The target is a type II toxin-antitoxin system RelE/ParE family toxin from Streptomycetaceae.

Target sequence: MSRYRITYSHRAETGLASLAPGVRTQVESQIARSVGNDPYGHGSAPVGKDKDLRDATIGRFVIIRYKITSNALVVTVLRAVAPW

Starting nanobody, numbered sequentially along the chain: QVQLQESGGGLVQAGGSLRLSCAASGNIDNIIAVGWYRQAPGKERELVASIFSSGIAGYADSVKGRFTISRDNAKNTVYLQMNSLKPEDTAVYYCAAVDWELLTGFNIGESSYIYWGQGTQVTVSS

Folding the sequences together gives this model.
């Protein structure tokens, strides 16, 4: 149902693997519902001058960096970390 | 490399306010987090406040409600607004930053902060 297809880099997969499987599923679902439908929207911030490279907080615990390829309707999650 | 420069420290009476600034330069696009640490003589260094590239911020319990961290992306500067200052807030305040590319773990802790400023003294008199 999301407007954008979500893909994950190897580094992002490695980071998300640190989460318990149920938590990981919830985080991935939130990414699809939020970033997948409005990748430029609330809760994201551009990195430097590149409006298509963004950081966002997912749930309360995970920060992701992702790249938008708008002409292909793809979001690539590049990295995921926990702030604490 | 990233350079961090603190400013805004000084002497202030209890109950007063100060605003610290942390200006970042160099290869700053990879900075995920900026934190303010403080160290009083004879005490261990402690995280006071942090702000992340996503906009989320956190505070030590001892400063919640009195200190506010904020970011001005146009100036590449992070601020720490310190209100209702107490003598216990007396310390050297350090700005520090976490780099996405050099981060080796999933969770961010003190060892994740690899860029450090030289520190600015804050002294709160009775």
């Amino acid at each position: 149902m999301s407007r954008y297809r979500i893909t994950y880099s190897h580094r992002a997969e490695t980071g998300l693997a640190s989460l318990a499987p149920g938590v990981r599923t919830q985080v991935e679902s939130q990414i699809a519902r939020s970033v997948g439908n409005d990748p430029y929207g609330h809760g994201s911030a551009p990195v430097g001058k590149d409006k298509d490279l963004r950081d966002a907080t997912i749930g309360r615990f995970v920060i992701i960096r992702y790249k938008i390829t708008s002409n292909a309707l793809v979001v690539t999650v590049l990295r995921a970390v926990a702030p604490w | 490399q990233v350079q961090l420069q603190e400013s805004g420290g000084g002497l202030v009476q209890a109950g007063g306010s100060l605003r610290l600034s942390c200006a970042a330069s160099g290869n700053i696009d990879n900075i995920i987090a900026v934190g303010w640490y403080r160290q009083a003589p004879g005490k261990e260094r402690e995280l006071v406040a942090s702000i992340f590239s996503s906009g989320i911020a956190g505070y030590a319990d001892s400063v919640k409600g009195r200190f506010t961290i904020s970011r001005d992306n146009a100036k590449n500067t992070v601020y720490l607004q310190m209100n209702s200052l107490k003598p216990e807030d007396t310390a050297v305040y350090y700005c520090a930053a976490v780099d996405w590319e050099l981060l080796t773990g999933f969770n961010i802790g003190e060892s994740s902060y690899i860029y450090w400023g030289q520190g600015t003294q804050v002294t709160v008199s009775s």

All structures and outcomes described here are computed predictions, and none has been tested by experiment.

Glutamine in place of the binder's Trp100, in CDR3, leaves it a weaker binder by prediction. Tryptophan lies against target Ile63, Ile64, Arg65, Arg79 and Val81, whereas glutamine keeps only the Arg65 contact and the backbone hydrogen bond to Arg79. A polar amide seems a poor cover for this partly nonpolar surface. The starting sequence remains the best design so far.

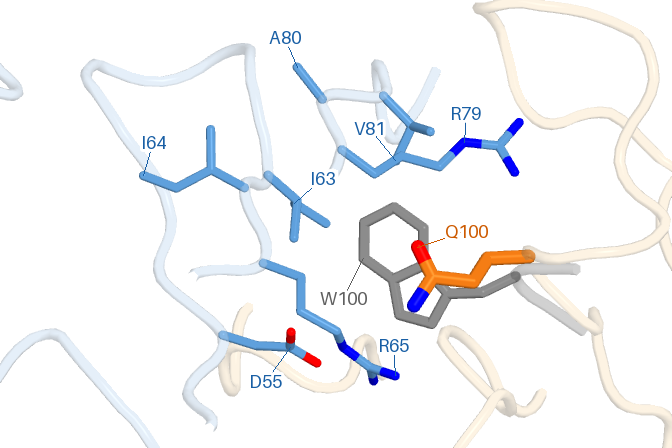
Glutamine (new, orange) in place of Trp100 (old, gray), with target residues including Ile63, Arg65, Arg79 and Val81 in blue. Here and below, any dashes link polar atoms that lie close in one sampled model; the discussion ignores those that don't recur across predictions.

Serine in place of Ile32 (CDR1), methionine in place of Phe52 (CDR2) and leucine in place of Phe106 (CDR3) together probably impair binding severely, as the model finds no reliable complex. In the starting design, Ile32 grazes target Ile63 and Val81, Phe52 rests on Ile63 and Pro83, and Phe106 sits between the target's helix (Gly15, Ser18) and strand (Ala80, Val81). Lost nonpolar surface may be responsible, but no single edit can be blamed, and all are dropped.

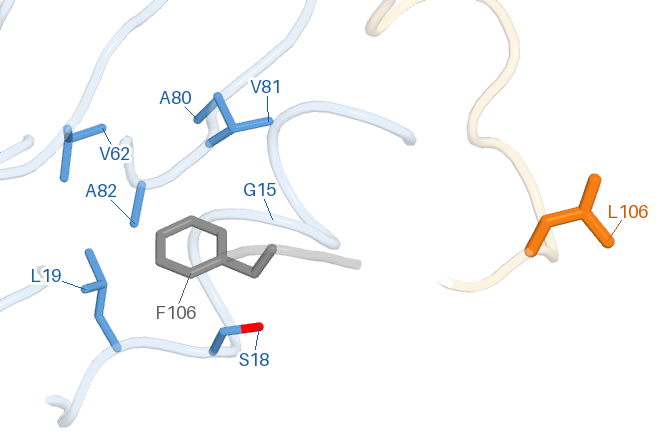
Leucine in place of Phe106, laid onto the earlier design's pose, with target Gly15, Ser18, Leu19 and Val81.

The sequence containing asparagine in place of Phe52, lysine in place of Gly105 and glycine in place of Phe106 is predicted to bind far more loosely, again without a dependable pose. Gly105 only skims target Arg79, though a lysine there could bring like charges together. Removing both aromatic rings is the likelier cause, and the starting design stands.

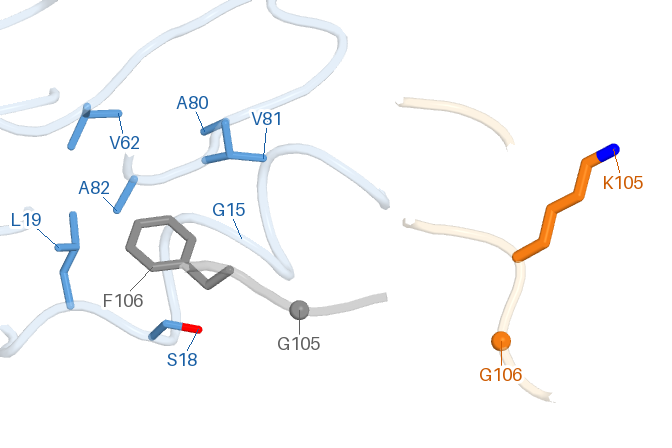
Glycine in place of Phe106 and lysine in place of Gly105, laid onto the earlier design's pose, with target Gly15, Leu19 and Val81.

Threonine in place of Ser54, in CDR2, leaves the nanobody a stronger predicted binder. It keeps serine's hydrogen bond to target Thr57, while its close contacts shift from Ala56 and Thr57 to Asp55 and Ala56. The binder's Ile56 also gains target Thr57 and Pro83, and its Ile108 gains Val81. The added methyl group may seat the loop more snugly without sacrificing the hydroxyl. This becomes the best design so far.

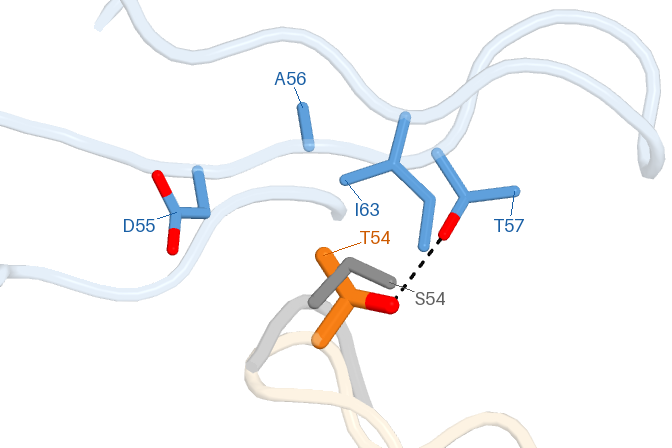
Threonine in place of Ser54, with target Asp55, Ala56 and Thr57.

Alanine in place of Thr54 with leucine in place of Phe106 is expected to impair binding greatly, and no credible complex emerges. Alanine has no hydroxyl to offer target Thr57, and leucine lacks the broad ring that spans target Gly15, Leu19 and Val81. Either loss could matter, and neither edit is kept.

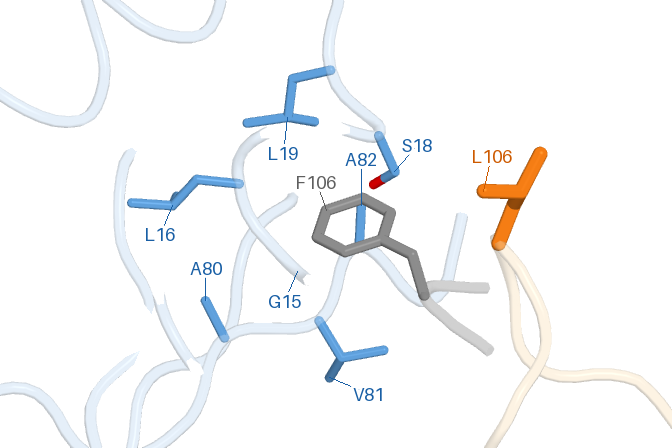
Leucine in place of Phe106, with target Gly15, Ser18, Leu19 and Val81.

The sequence containing leucine in place of Trp100 and glycine in place of Glu101 binds much more tightly in the model. Leucine lies against target Arg65 and Arg79 and retains the backbone hydrogen bond to Arg79, but gives up Ile63, Ile64 and Val81. Glycine forfeits the glutamate's salt bridge with target Arg11. These losses do not explain the gain, though a compact nonpolar residue may fit better along the arginines' aliphatic stems. Both edits enter the best design so far.

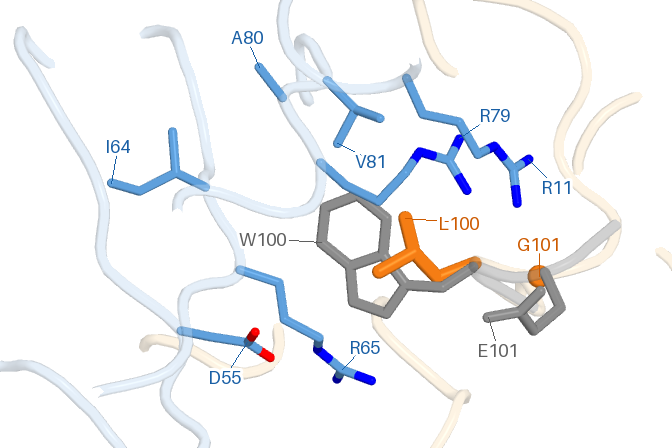
Leucine in place of Trp100 and glycine in place of Glu101, with target Arg11, Arg65 and Arg79.

Threonine in place of Ser53 (CDR2) and glycine in place of Asn107 (CDR3) leave an about equally good binder by prediction. Threonine preserves the hydrogen bond to target Asp55. Glycine loses asparagine's hydrogen bond to the backbone of target Trp84, and the binder's Asn30 loses its bond to target Arg65. Both bonds appear dispensable, but the edits are not adopted.

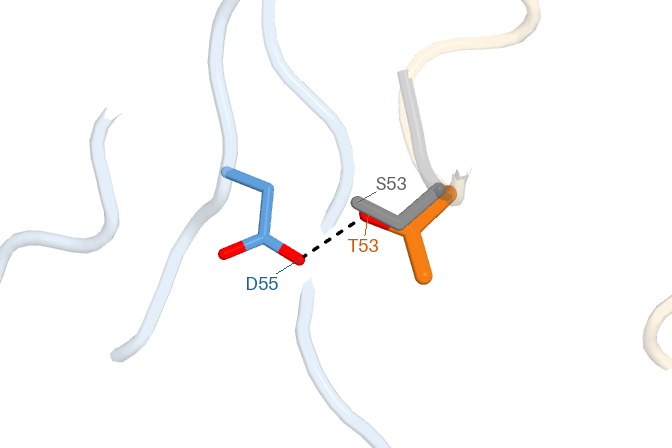
Threonine in place of Ser53, with target Asp55.

Leucine in place of Ile31 (CDR1) with threonine in place of Phe106 probably impairs binding, according to the model. Either residue at 31 merely brushes target Arg65. Thr106 keeps target Gly15, Ser18 and the backbone hydrogen bond with Ala82, but no longer fills the space by Leu19, Ala80 and Val81, and CDR2 loses contacts too. The missing ring is the more plausible cause, and the pair is discarded.

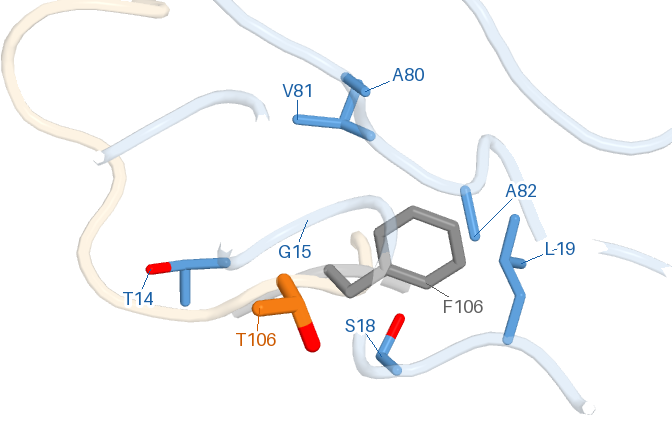
Threonine in place of Phe106, with target Gly15, Ser18, Leu19 and Ala82.

The sequence containing tryptophan in place of Thr54 is predicted to bind far more loosely, and it cannot be placed on the target with confidence. Threonine sits close against target Asp55 and Ala56 while bonding to Thr57. An indole is presumably too bulky to do the same, so Thr54 stays.

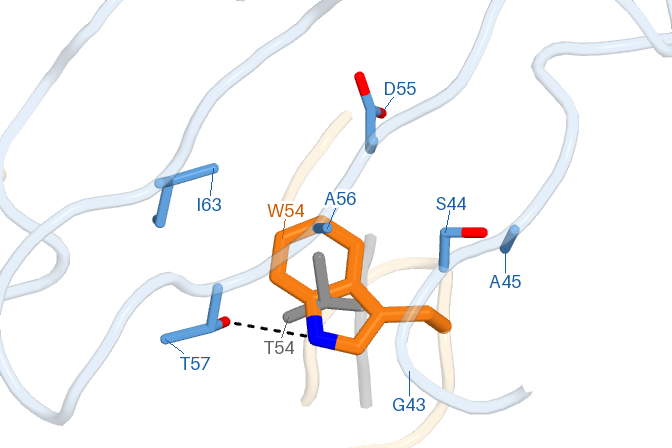
Tryptophan in place of Thr54, with target Ala45, Asp55, Ala56 and Thr57.

Leucine in place of Ile108, in CDR3, leaves a weaker binder in the calculation. The backbone hydrogen bond with target Ala82 survives, but the side chain trades Pro83 for Val81, and the binder's Ile56 loses target Ile63. Since the two residues are isomers, isoleucine's β-branched shape may be what suits this extended stretch of backbone. Ile108 is retained.

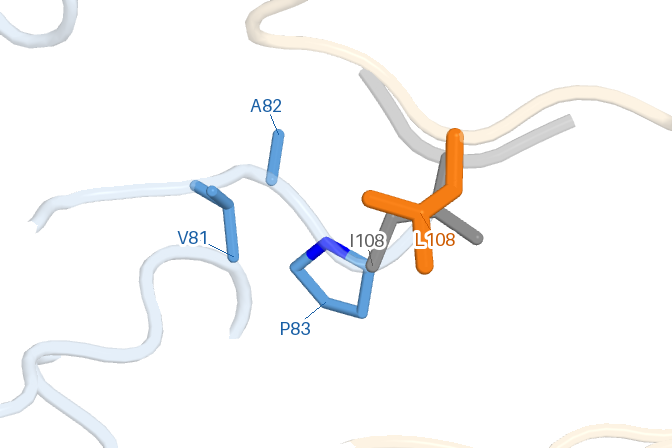
Leucine in place of Ile108, with target Val81, Ala82 and Pro83.

Methionine in place of Gly101 is predicted to make little difference to binding. Glycine lies at the fringe of target Arg11 and Arg79, and methionine adds only a hydrogen bond from its backbone to Arg11. Its side chain seems to find nothing useful to cover, and glycine stays.

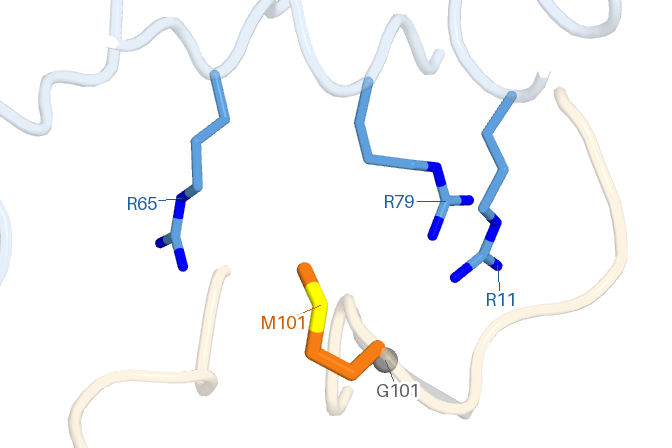
Methionine in place of Gly101, with target Arg11, Arg65 and Arg79.

The sequence containing leucine in place of Ile56, asparagine in place of Gly58 (both CDR2) and glycine in place of Asn107 binds with roughly unchanged tightness in the model. Of isoleucine's contacts with target Thr57, Ile63, Pro83 and Trp84, leucine keeps only Pro83. Asn58 is peripheral and Gly107 again gives up the bond to target Trp84, while Phe106 gains target Val62. These positions seem tolerant, although effects could cancel. The best design so far is unchanged.

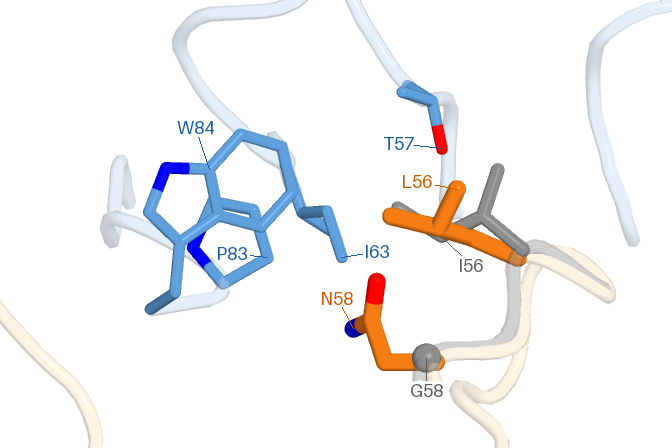
Leucine in place of Ile56 and asparagine in place of Gly58, with target Thr57, Ile63, Pro83 and Trp84.

Isoleucine in place of Thr54 and methionine in place of Gly58 leave a much weaker predicted binder. Isoleucine touches target Asp55, Ala56, Thr57 and Ile63 but cannot hydrogen bond to Thr57. Methionine reaches target Trp84, which the binder's Phe52 loses. The added nonpolar contact may not make up for the hydroxyl, though Met58 could share the blame. Both edits are rejected.

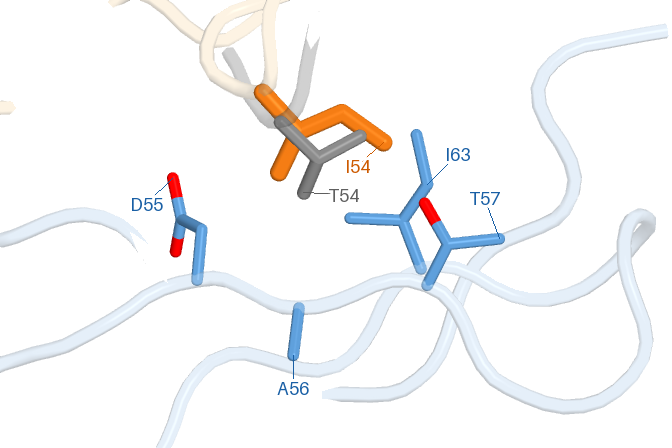
Isoleucine in place of Thr54, with target Asp55, Ala56, Thr57 and Ile63.

Threonine in place of Ser53, leucine in place of Ile56 and arginine in place of Asn107 are together expected to improve binding. Thr53 keeps the hydrogen bond to target Asp55, and Leu56 covers Ile63, Pro83 and Trp84. Arginine preserves the bond to the backbone of target Trp84 and also lays its long side chain against Ala82 and Trp84. That extra contact may help, but no variant isolates it. All three edits pass into the best design so far.

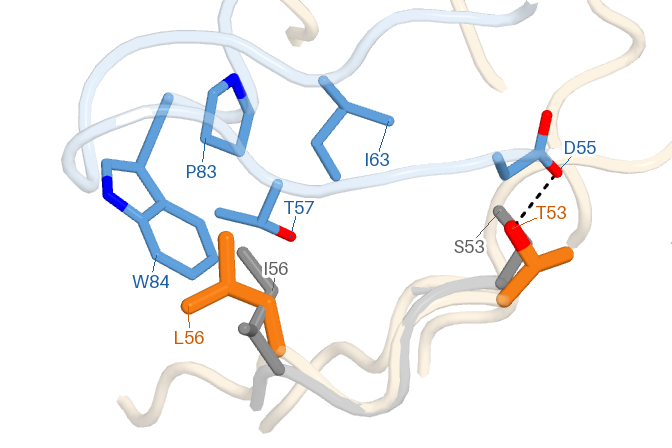
Leucine in place of Ile56 and threonine in place of Ser53, with target Asp55, Ile63, Pro83 and Trp84.

The sequence containing aspartate in place of Ile32 is computed to bind far more loosely. Isoleucine now rests against target Asp55 and Ile63. Aspartate forms a salt bridge with target Arg65 but sits close to the like charge of Asp55, and the binder's Asp29 loses its hold on target Val47 and Arg65. Repulsion and lost nonpolar contact apparently outweigh the new ion pair, so Ile32 stays.

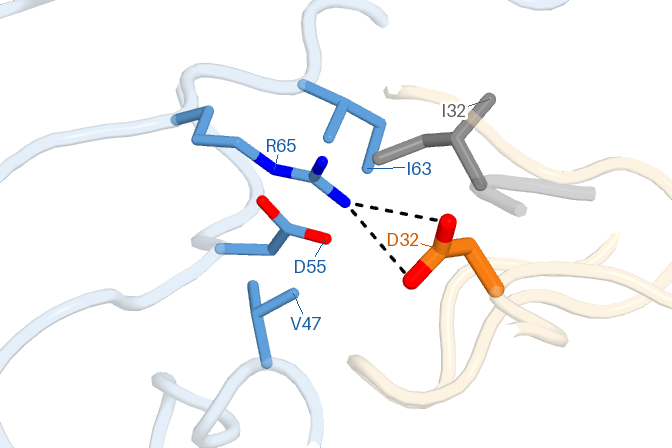
Aspartate in place of Ile32, with target Val47, Asp55, Ile63 and Arg65.

Tryptophan in place of Leu100 leaves a much weaker binder by prediction. The restored ring keeps leucine's contacts with target Arg65 and Arg79 and adds Val81, but the binder's Asp29 loses target Val47. The contacts alone hardly explain so large a drop, though the bulk may disturb the fit nearby. Because Gly101 is unchanged, this reversal suggests that leucine contributed to the earlier paired gain, and Leu100 is kept.

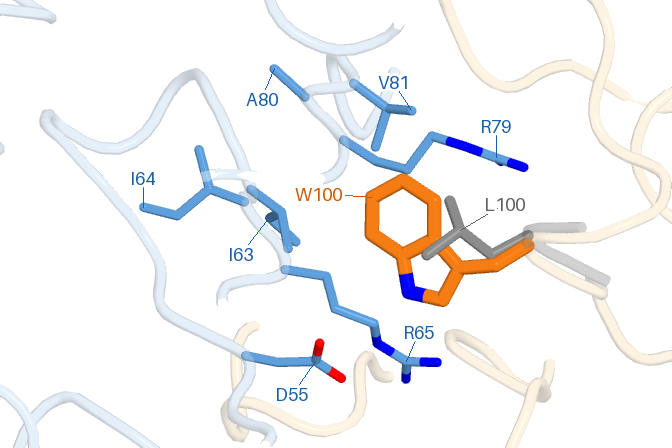
Tryptophan in place of Leu100, with target Ile63, Arg65, Arg79 and Val81.

Serine in place of Gly101 probably makes no appreciable difference to modelled binding. Like glycine, it has only marginal contact with target Arg11 and Arg79. As with methionine, the side chain seems to matter little here, and the edit is not taken up.

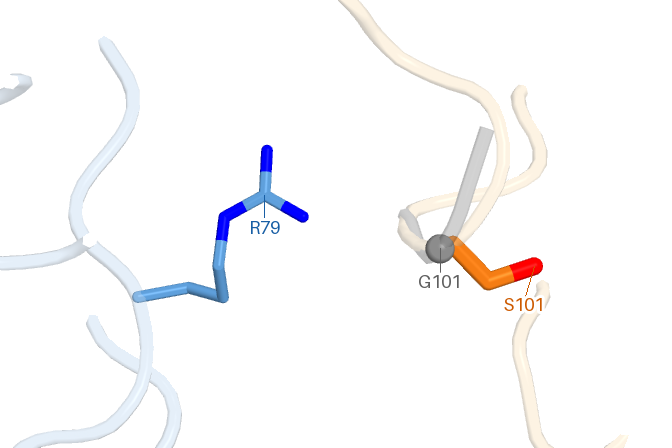
Serine in place of Gly101, with target Arg79.

The sequence containing leucine in place of Thr54, tryptophan in place of Gly105 and leucine in place of Ile108 is predicted to bind much more loosely. Leu54 reaches target Ala45 but loses the Thr57 hydrogen bond, and Trp105 finds no stable partner. Leu108 this time keeps target Pro83 and loses Val81, while the binder's Leu56 slips off target Ile63 and Pro83. The result agrees with earlier designs at 54 and 108, but the effects cannot be separated. None is carried forward.

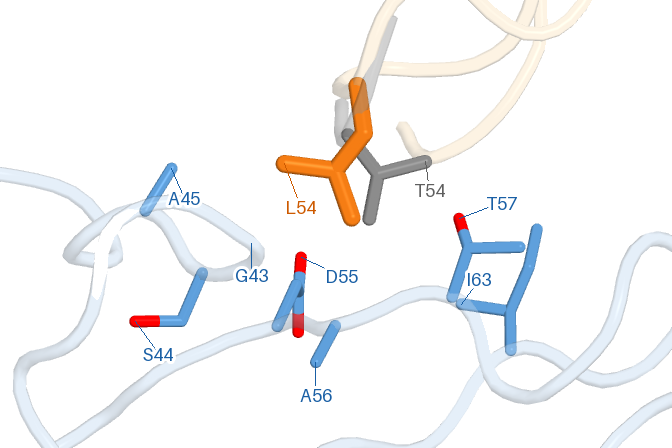
Leucine in place of Thr54, with target Ala45, Asp55, Ala56 and Thr57.

Aspartate in place of Gly105 leaves an about equally good predicted binder. Glycine skims target Arg79 and Val81, whereas aspartate makes no lasting contact, not even a salt bridge with Arg79. It presumably faces solvent, and Gly105 is retained.

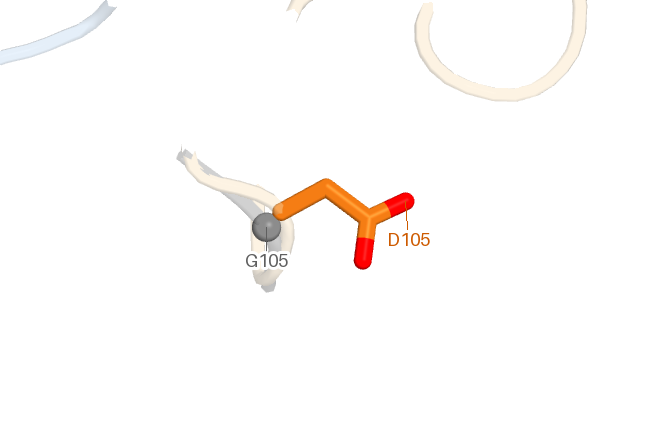
Aspartate in place of Gly105, with no target residue near enough to be drawn.

The best design overall differs from the start by Thr53, Thr54, Leu56, Leu100, Gly101 and Arg107. It is predicted to bind far better than the starting nanobody, through a confidently modelled interface.

Final sequence: QVQLQESGGGLVQAGGSLRLSCAASGNIDNIIAVGWYRQAPGKERELVASIFTTGLAGYADSVKGRFTISRDNAKNTVYLQMNSLKPEDTAVYYCAAVDLGLLTGFRIGESSYIYWGQGTQVTVSS

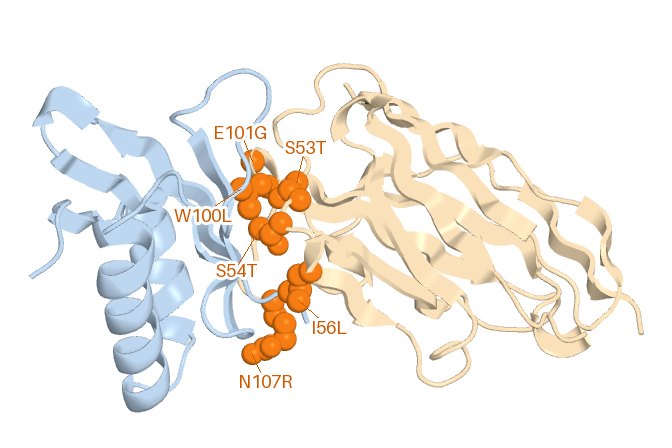
The whole final complex, with the target in pale blue, the binder in pale orange and side chains that differ from the start as orange spheres.

The predictions favor a CDR3 that follows the target from Arg79 to Trp84, with backbone hydrogen bonds from binder positions 100 and 103 to Arg79 and from 106 and 108 to Ala82. Position 100 does best with leucine, rather than tryptophan or glutamine, and 108 with isoleucine. Phe106 fills the space between the target's helix and strand, and every design replacing it fares worse, though always alongside other edits. Arg107 fits against target Trp84, while 101 and 105 appear permissive.

In CDR2, the models favor small hydroxyl side chains at 53 and 54 for target Asp55 and Thr57, especially threonine at 54. Nonpolar Phe52 and Leu56 cover target Ile63, Pro83 and Trp84, with Ile32 of CDR1 also against Ile63. The predictions argue against bulk or loss of the hydroxyl at 54, a negative charge beside target Asp55, and shrinking Phe106. Neither additional contacts nor a new salt bridge is by itself a sign of better predicted binding.